The binder covers a surface of hydroxymyristoyl-ACP dehydratase made of a helix, an adjacent strand and the loops around them. It is a nanobody, numbered sequentially along its chain rather than by an antibody scheme. All structures and binding effects here are computed, not measured, and may be mistaken.

Target: MVNDSVNLRVAVSHPCFPGHFPGNPIVPGVVILDMVTENILARYPGCRISGFPKVKFLSPLSPDIEFLLTWEERPDGDIDFYCDTENLRLVQGRIRLDKTR

Starting nanobody: QVQLQESGGGLVQAGSSLRLACAATGSDSPLNLMGWYRQAPGKQRGMVAIITIDGIPVYADSVKGRFTISRDNAKNTVYLQMNSLKPEDTATYYCHALELESEGDDYPVKAYWGQGTQVTVSS

A model of the two together, with the target as the first chain:
Amino acid sequence: MVNDSVNLRVAVSHPCFPGHFPGNPIVPGVVILDMVTENILARYPGCRISGFPKVKFLSPLSPDIEFLLTWEERPDGDIDFYCDTENLRLVQGRIRLDKTR
Amino acid sequence: QVQLQESGGGLVQAGSSLRLACAATGSDSPLNLMGWYRQAPGKQRGMVAIITIDGIPVYADSVKGRFTISRDNAKNTVYLQMNSLKPEDTATYYCHALELESEGDDYPVKAYWGQGTQVTVSS
């Protein structure tokens, strides 16, 4: 079941880059997961994310590279999500939603 | 099990400042990401500011230049300094954290939420 998708980007001027990898900056994995959190919460009001039962980081994300977040609802109520650039899978995983706050 | 305790909310006039704090208990090590989300009545919960364990902050556009996030890893505590408050900043502010598990738990990443603290900015 296809739900929705959203294009996301972390700008080169984004504060997460200075001092992380100065000569070859990458977006920290937890920042990508928080972008997923924010976007899923926007689509599921009245829910809260309790965790990510699965997460697999497959490729690093550089600044200013656009990626697509897509997700699908599972029969058990979890969400499968995928973050992709044009060429690469960045991260995939599963989100557990709780109905109350 | 990690618990998040918020403090510092209240009612203030526009242009005032507030400082929120959120202490995490129940973890032996600093959390991988801590931060603040907010939700006003009739609106969706949205990110305000987050900060990584290495001290890298990320801000929503609406608060850049007015809010400053910081953390004290020894106390496992995150702070939000909110300056030049506007009525549109009125919301329940929720502490938020992500924890990457280093051992065989059911969840490789756990997400935690506080109970929320009300910030009301009157014109």

Each mutant is compared with the parent, the best design up to that point. Mutations always refer to the nanobody.

The first mutant, H96R, replaces a CDR3 histidine that hydrogen-bonds to D34 on the target's helix. Predicted affinity falls sharply, and the mutant has no reliable docked structure. Arginine complements aspartate in charge, but may be too long for this site.

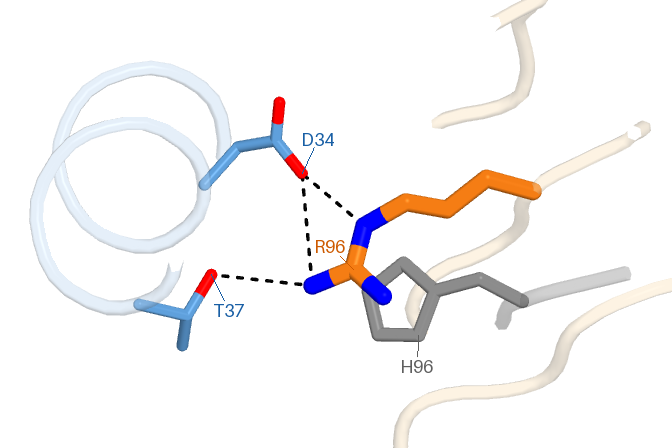
H96R near target D34 and T37, with the old side chain gray, the new one orange and target residues blue. Only one of the repeated predictions is pictured each time, with dashes for its possible hydrogen bonds; the text goes by what most predictions agree on, which may be fewer bonds.

P57T changes a CDR2 proline that rests against target P15. Predicted affinity rises, and this mutant becomes the parent. The threonine only grazes target V12, but binder I50, I56 and L98 gain contacts with target V31, P28 and L33, respectively. Removing the proline ring probably lets the loop settle differently.

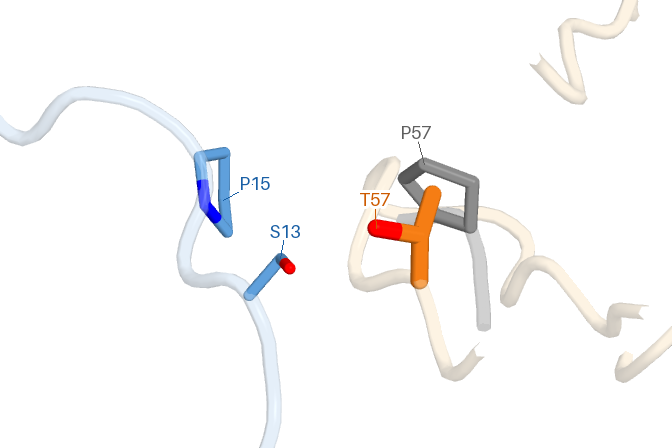
P57T beside target S13 and P15.

L98I/Y107H/V109P alters CDR3, where L98 lies against target L33 and D34, Y107 brushes the strand, and V109 touches target L33 and F52 while bonding to the F52 backbone. Predicted affinity drops steeply. I98 and P109 actually touch more residues, and the backbone bond survives, but H107 has no lasting contact and binder D106 leaves target K56. No single mutation can be blamed.

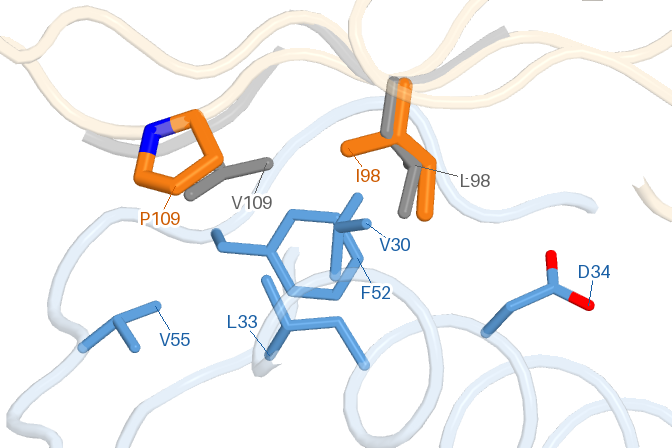
V109P and L98I among target V30, L33, D34, F52 and V55.

N32D/T57Y/L98T replaces two residues that skim target V30 and V12, along with the leucine against target L33 and D34. The result is a large fall in predicted affinity, with no dependable binding geometry. A smaller, polar side chain at 98 or a bulky ring at 57 could be responsible.

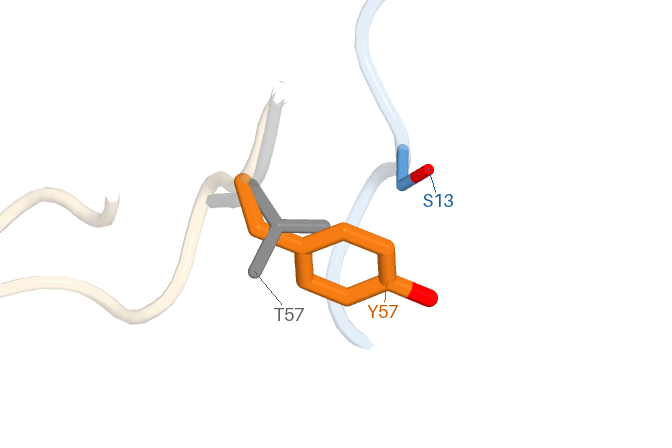
T57Y near target S13, with the mutant laid onto the earlier design's pose.

A111P changes a CDR3 alanine that touches target S50 and shares a backbone hydrogen bond with it. Predicted affinity falls a long way. Proline fits against target I49 and S50, but the bond is gone. Lacking an amide hydrogen, proline probably cannot continue the pairing with the target's strand.

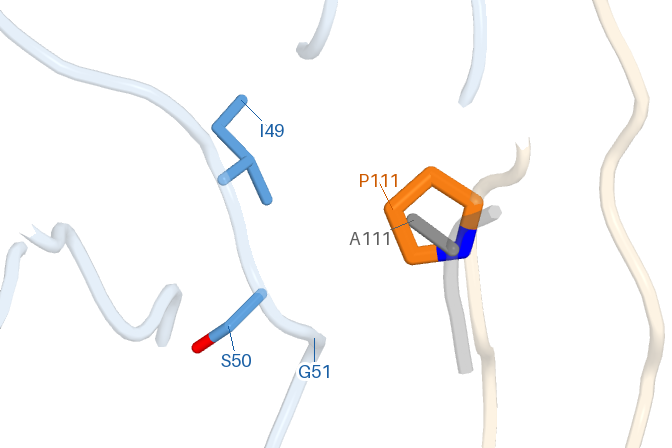
A111P beside target I49, S50 and G51.

In I56F/V58L/P108E, the old CDR2 residues contact target P28 and V12, and the CDR3 proline lightly meets F52 and P53. Predicted affinity rises, so all three mutations pass into the new parent. F56 spreads across target F17, P28 and V31, L58 touches little, and E108 lies against target P53. Binder D106 also gains a salt bridge to target K54. Both the wider nonpolar contact and the charge pair may help, though their shares cannot be separated.

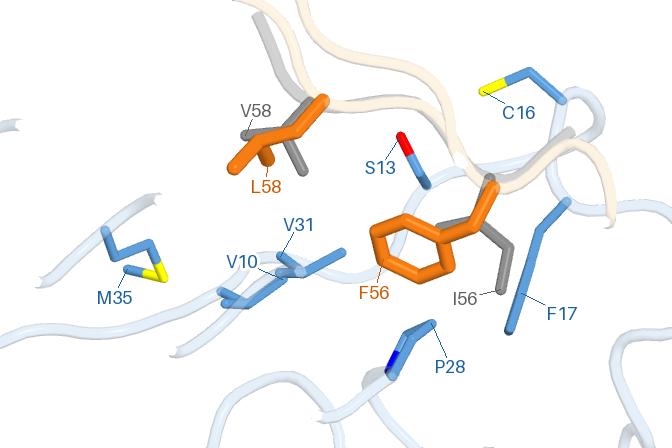
I56F and V58L near target V10, F17, P28, V31 and M35.

N32D/S102P/E103Q combines a CDR1 position that grazes target V30 with two CDR3 positions lacking regular contact. Predicted affinity holds about level, and the parent stays. The contacts are unchanged too, suggesting that these side chains lie outside the working interface.

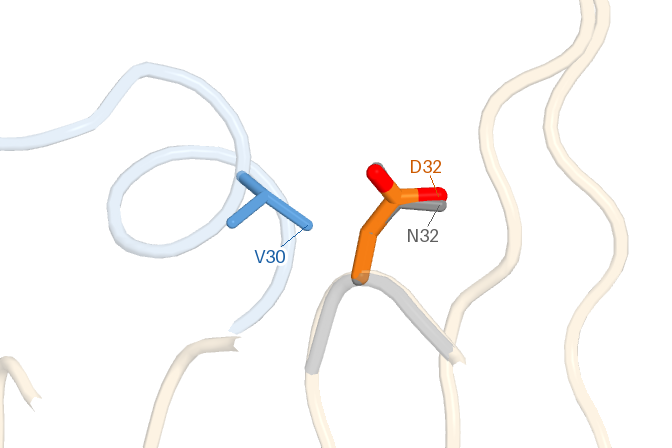
N32D beside target V30.

L100M/S102P/E103Q pairs the same two CDR3 mutations with replacement of a leucine resting on target V30. There is little change in predicted affinity. Methionine keeps V30 and also reaches target F57, but the cost of ordering its flexible chain may offset the extra contact.

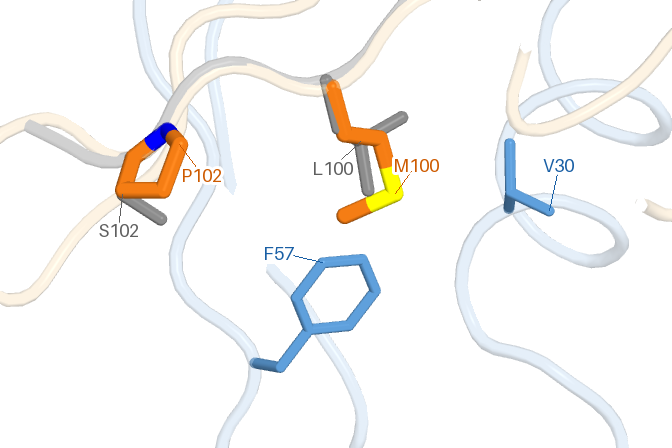
L100M and S102P, with target V30 and F57.

In D54E/Y107Q/K110V, the aspartate has no stable partner and the lysine skims target S50 and G51, while the tyrosine touches target F57 and bonds to V55 through the backbone. Predicted affinity falls. The new residues keep those contacts, yet binder L98 loses target V30 and L33. The cost may therefore be indirect, through a shift in CDR3.

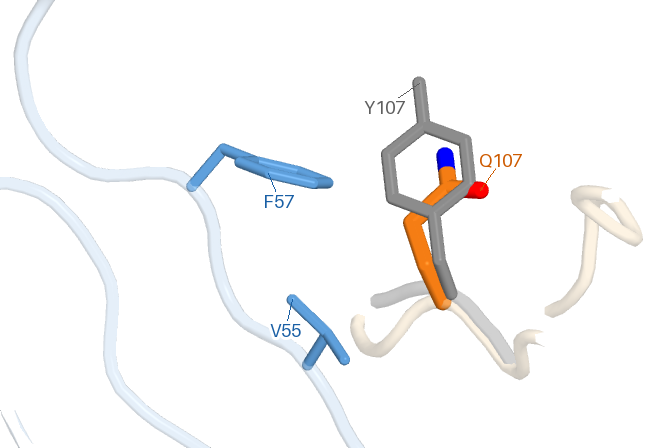
Y107Q beside target V55 and F57.

L100M/E103Q/A111L changes the leucine on target V30, the unengaged glutamate, and the alanine that meets target I49 and S50. Predicted affinity stays much the same. L111 preserves the backbone bond to S50 and adds target T37, G51 and F52, but binder W113 loses its T37 contact and its hydrogen bond to I49. The leucine seems to gain ground at its neighbor's expense.

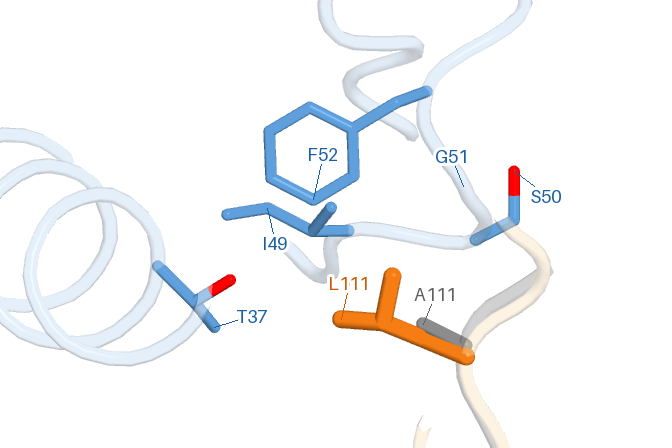
A111L among target T37, I49, S50, G51 and F52.

L33F/F56W/K110H replaces the CDR1 leucine against target V30 and D34, the ring over target F17, P28 and V31, and the lysine near the strand. A steep fall in predicted affinity follows. F33 keeps the leucine's partners and W56 adds target V10 and C16, but binder L98 loses all its contacts with the helix. The larger rings may hold the nanobody away from a close fit.

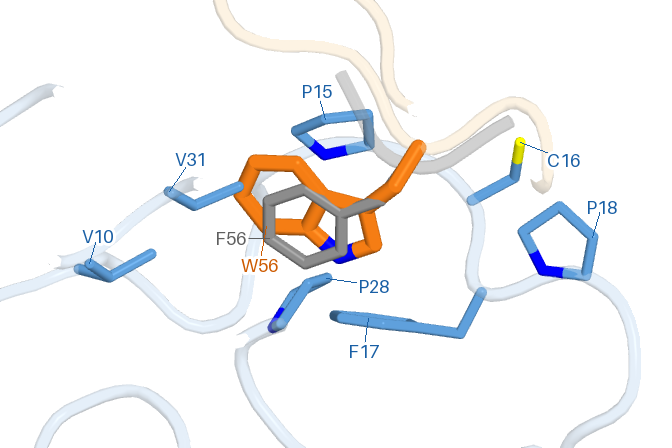
F56W near target V10, C16, F17, P28 and V31.

E103Q alone removes a CDR3 charge that has no regular partner on the target. Predicted affinity is essentially unchanged. The glutamine is equally unengaged, as would suit a position facing solvent.

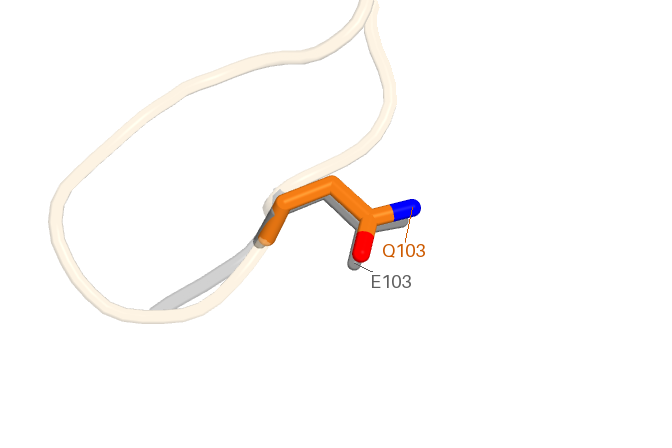
E103Q, with no target residue close enough to be drawn.

L33M/G55D/A111G changes the leucine on target V30 and D34, a CDR2 glycine without lasting contacts, and the alanine against target I49 and S50. Predicted affinity falls heavily. M33 retains its partners and D55 finds none, while G111 keeps the backbone bond but loses the side-chain contacts. Binder L98 again comes off the helix. Altered packing or a change in loop flexibility could each contribute.

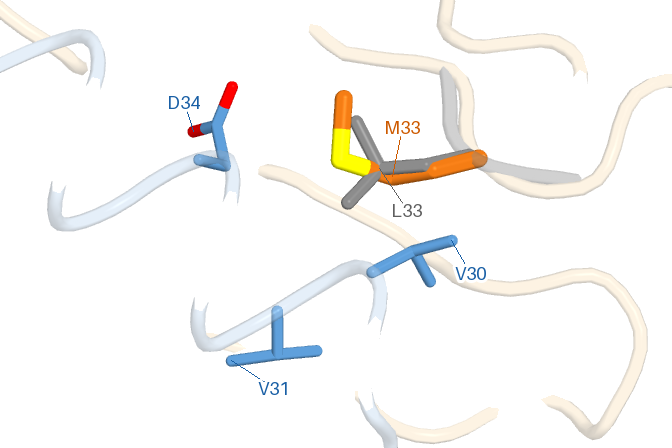
L33M beside target V30, V31 and D34.

L33V/Y107N/A111T alters the same leucine and alanine, plus the tyrosine at target V55 and F57. Here predicted affinity falls. N107 adds a hydrogen bond to the V55 backbone, but V33 no longer reaches target D34, T111 loses the bond to S50, and binder L98 slips from target V30 and L33. The new bond apparently cannot repay these losses.

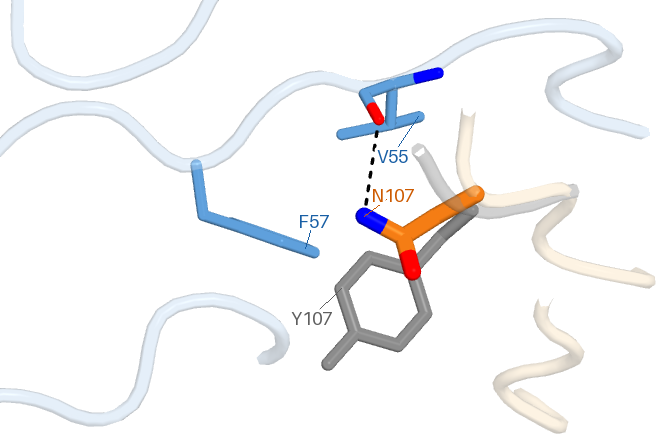
Y107N beside target V55 and F57.

G55D/L58F/H96R replaces the unengaged glycine, a leucine that brushes target V10, V31 and M35, and the histidine bonded to target D34. The fall in predicted affinity is large. F58 rests on V10, and R96 forms a salt bridge with D34 and a hydrogen bond to target T37. However, binder Y37 and M47 lose side-chain contact with target E38, and binder L98 leaves V30. Although other mutations accompany it here, arginine again seems to disrupt the fit along the helix.

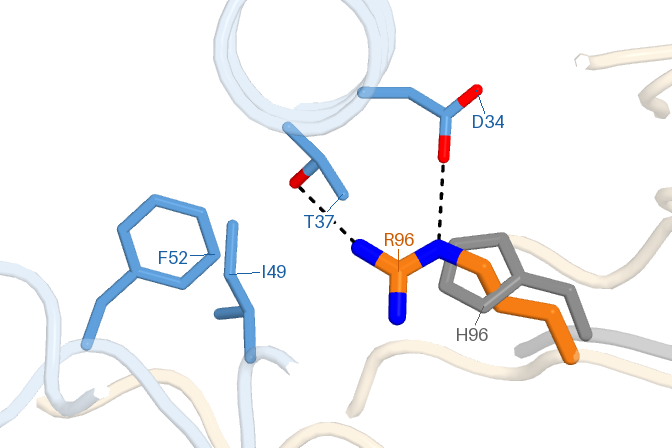
H96R among target D34, T37, I49 and F52.

N32D by itself puts a charge on the asparagine that skims target V30. Predicted affinity hardly moves. Aspartate makes the same glancing contact, so it is an unlikely cause of the collapse predicted for N32D/T57Y/L98T.

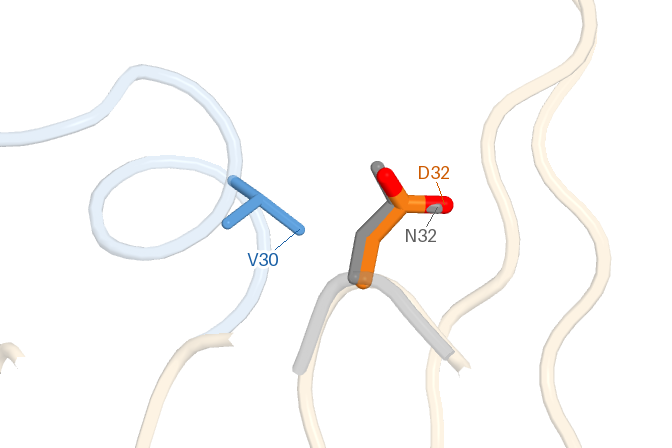
N32D next to target V30.

D28I exchanges a CDR1 aspartate with no persistent target contact for a hydrophobic residue. Predicted affinity remains about where it was. Isoleucine finds no partner either, presumably because the position lies too far from the target.

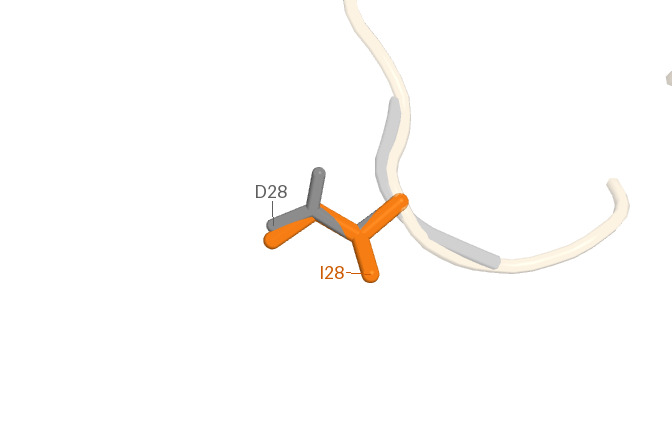
D28I, with no target residue within drawing range.

The best design overall carries I56F/P57T/V58L/P108E. Its predicted affinity is far above that of the starting nanobody, and its interface is modelled with confidence.

Final nanobody: QVQLQESGGGLVQAGSSLRLACAATGSDSPLNLMGWYRQAPGKQRGMVAIITIDGFTLYADSVKGRFTISRDNAKNTVYLQMNSLKPEDTATYYCHALELESEGDDYEVKAYWGQGTQVTVSS

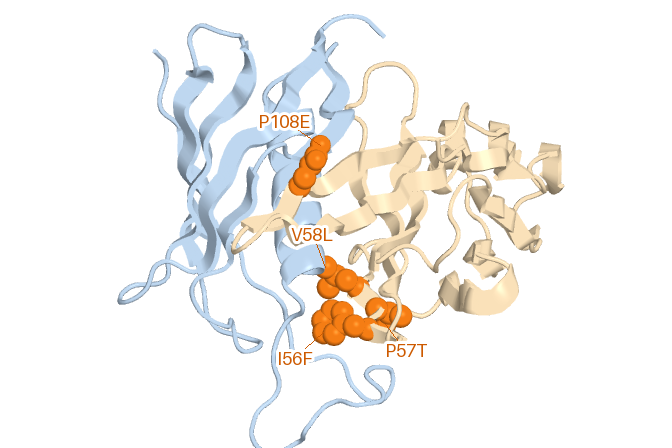
The final complex, with the target pale blue, the binder pale orange and the side chains that differ from the start as orange spheres.

The predictions favor a close fit on the target's helix. Binder L33, L98 and L100 supply medium-sized nonpolar side chains around target V30, L33 and D34, and loss of L98 contacts recurs in mutants with lower predicted affinity. Target D34 takes hydrogen bonds from binder H96 and framework Y37, while framework M47 and W113 cover target E38, T37 and L41. In CDR2, the favored combination is phenylalanine at 56, over target F17, P28 and V31, with threonine rather than proline at 57.

Along the strand, the predictions favor backbone pairing of binder 107, 109 and 111 with target V55, F52 and S50, supported by an acidic D106 facing target K54 and K56. Alanine suits 111, and leucine is tolerated. The clearest things to avoid are proline at 111 and arginine at 96. Replacing binder L33 or Y107 also accompanies predicted losses, though only alongside other mutations. The changes tried at binder 28, 32, 102 and 103 offer no gain, and extra contacts are of little use when they displace those already holding the helix and strand.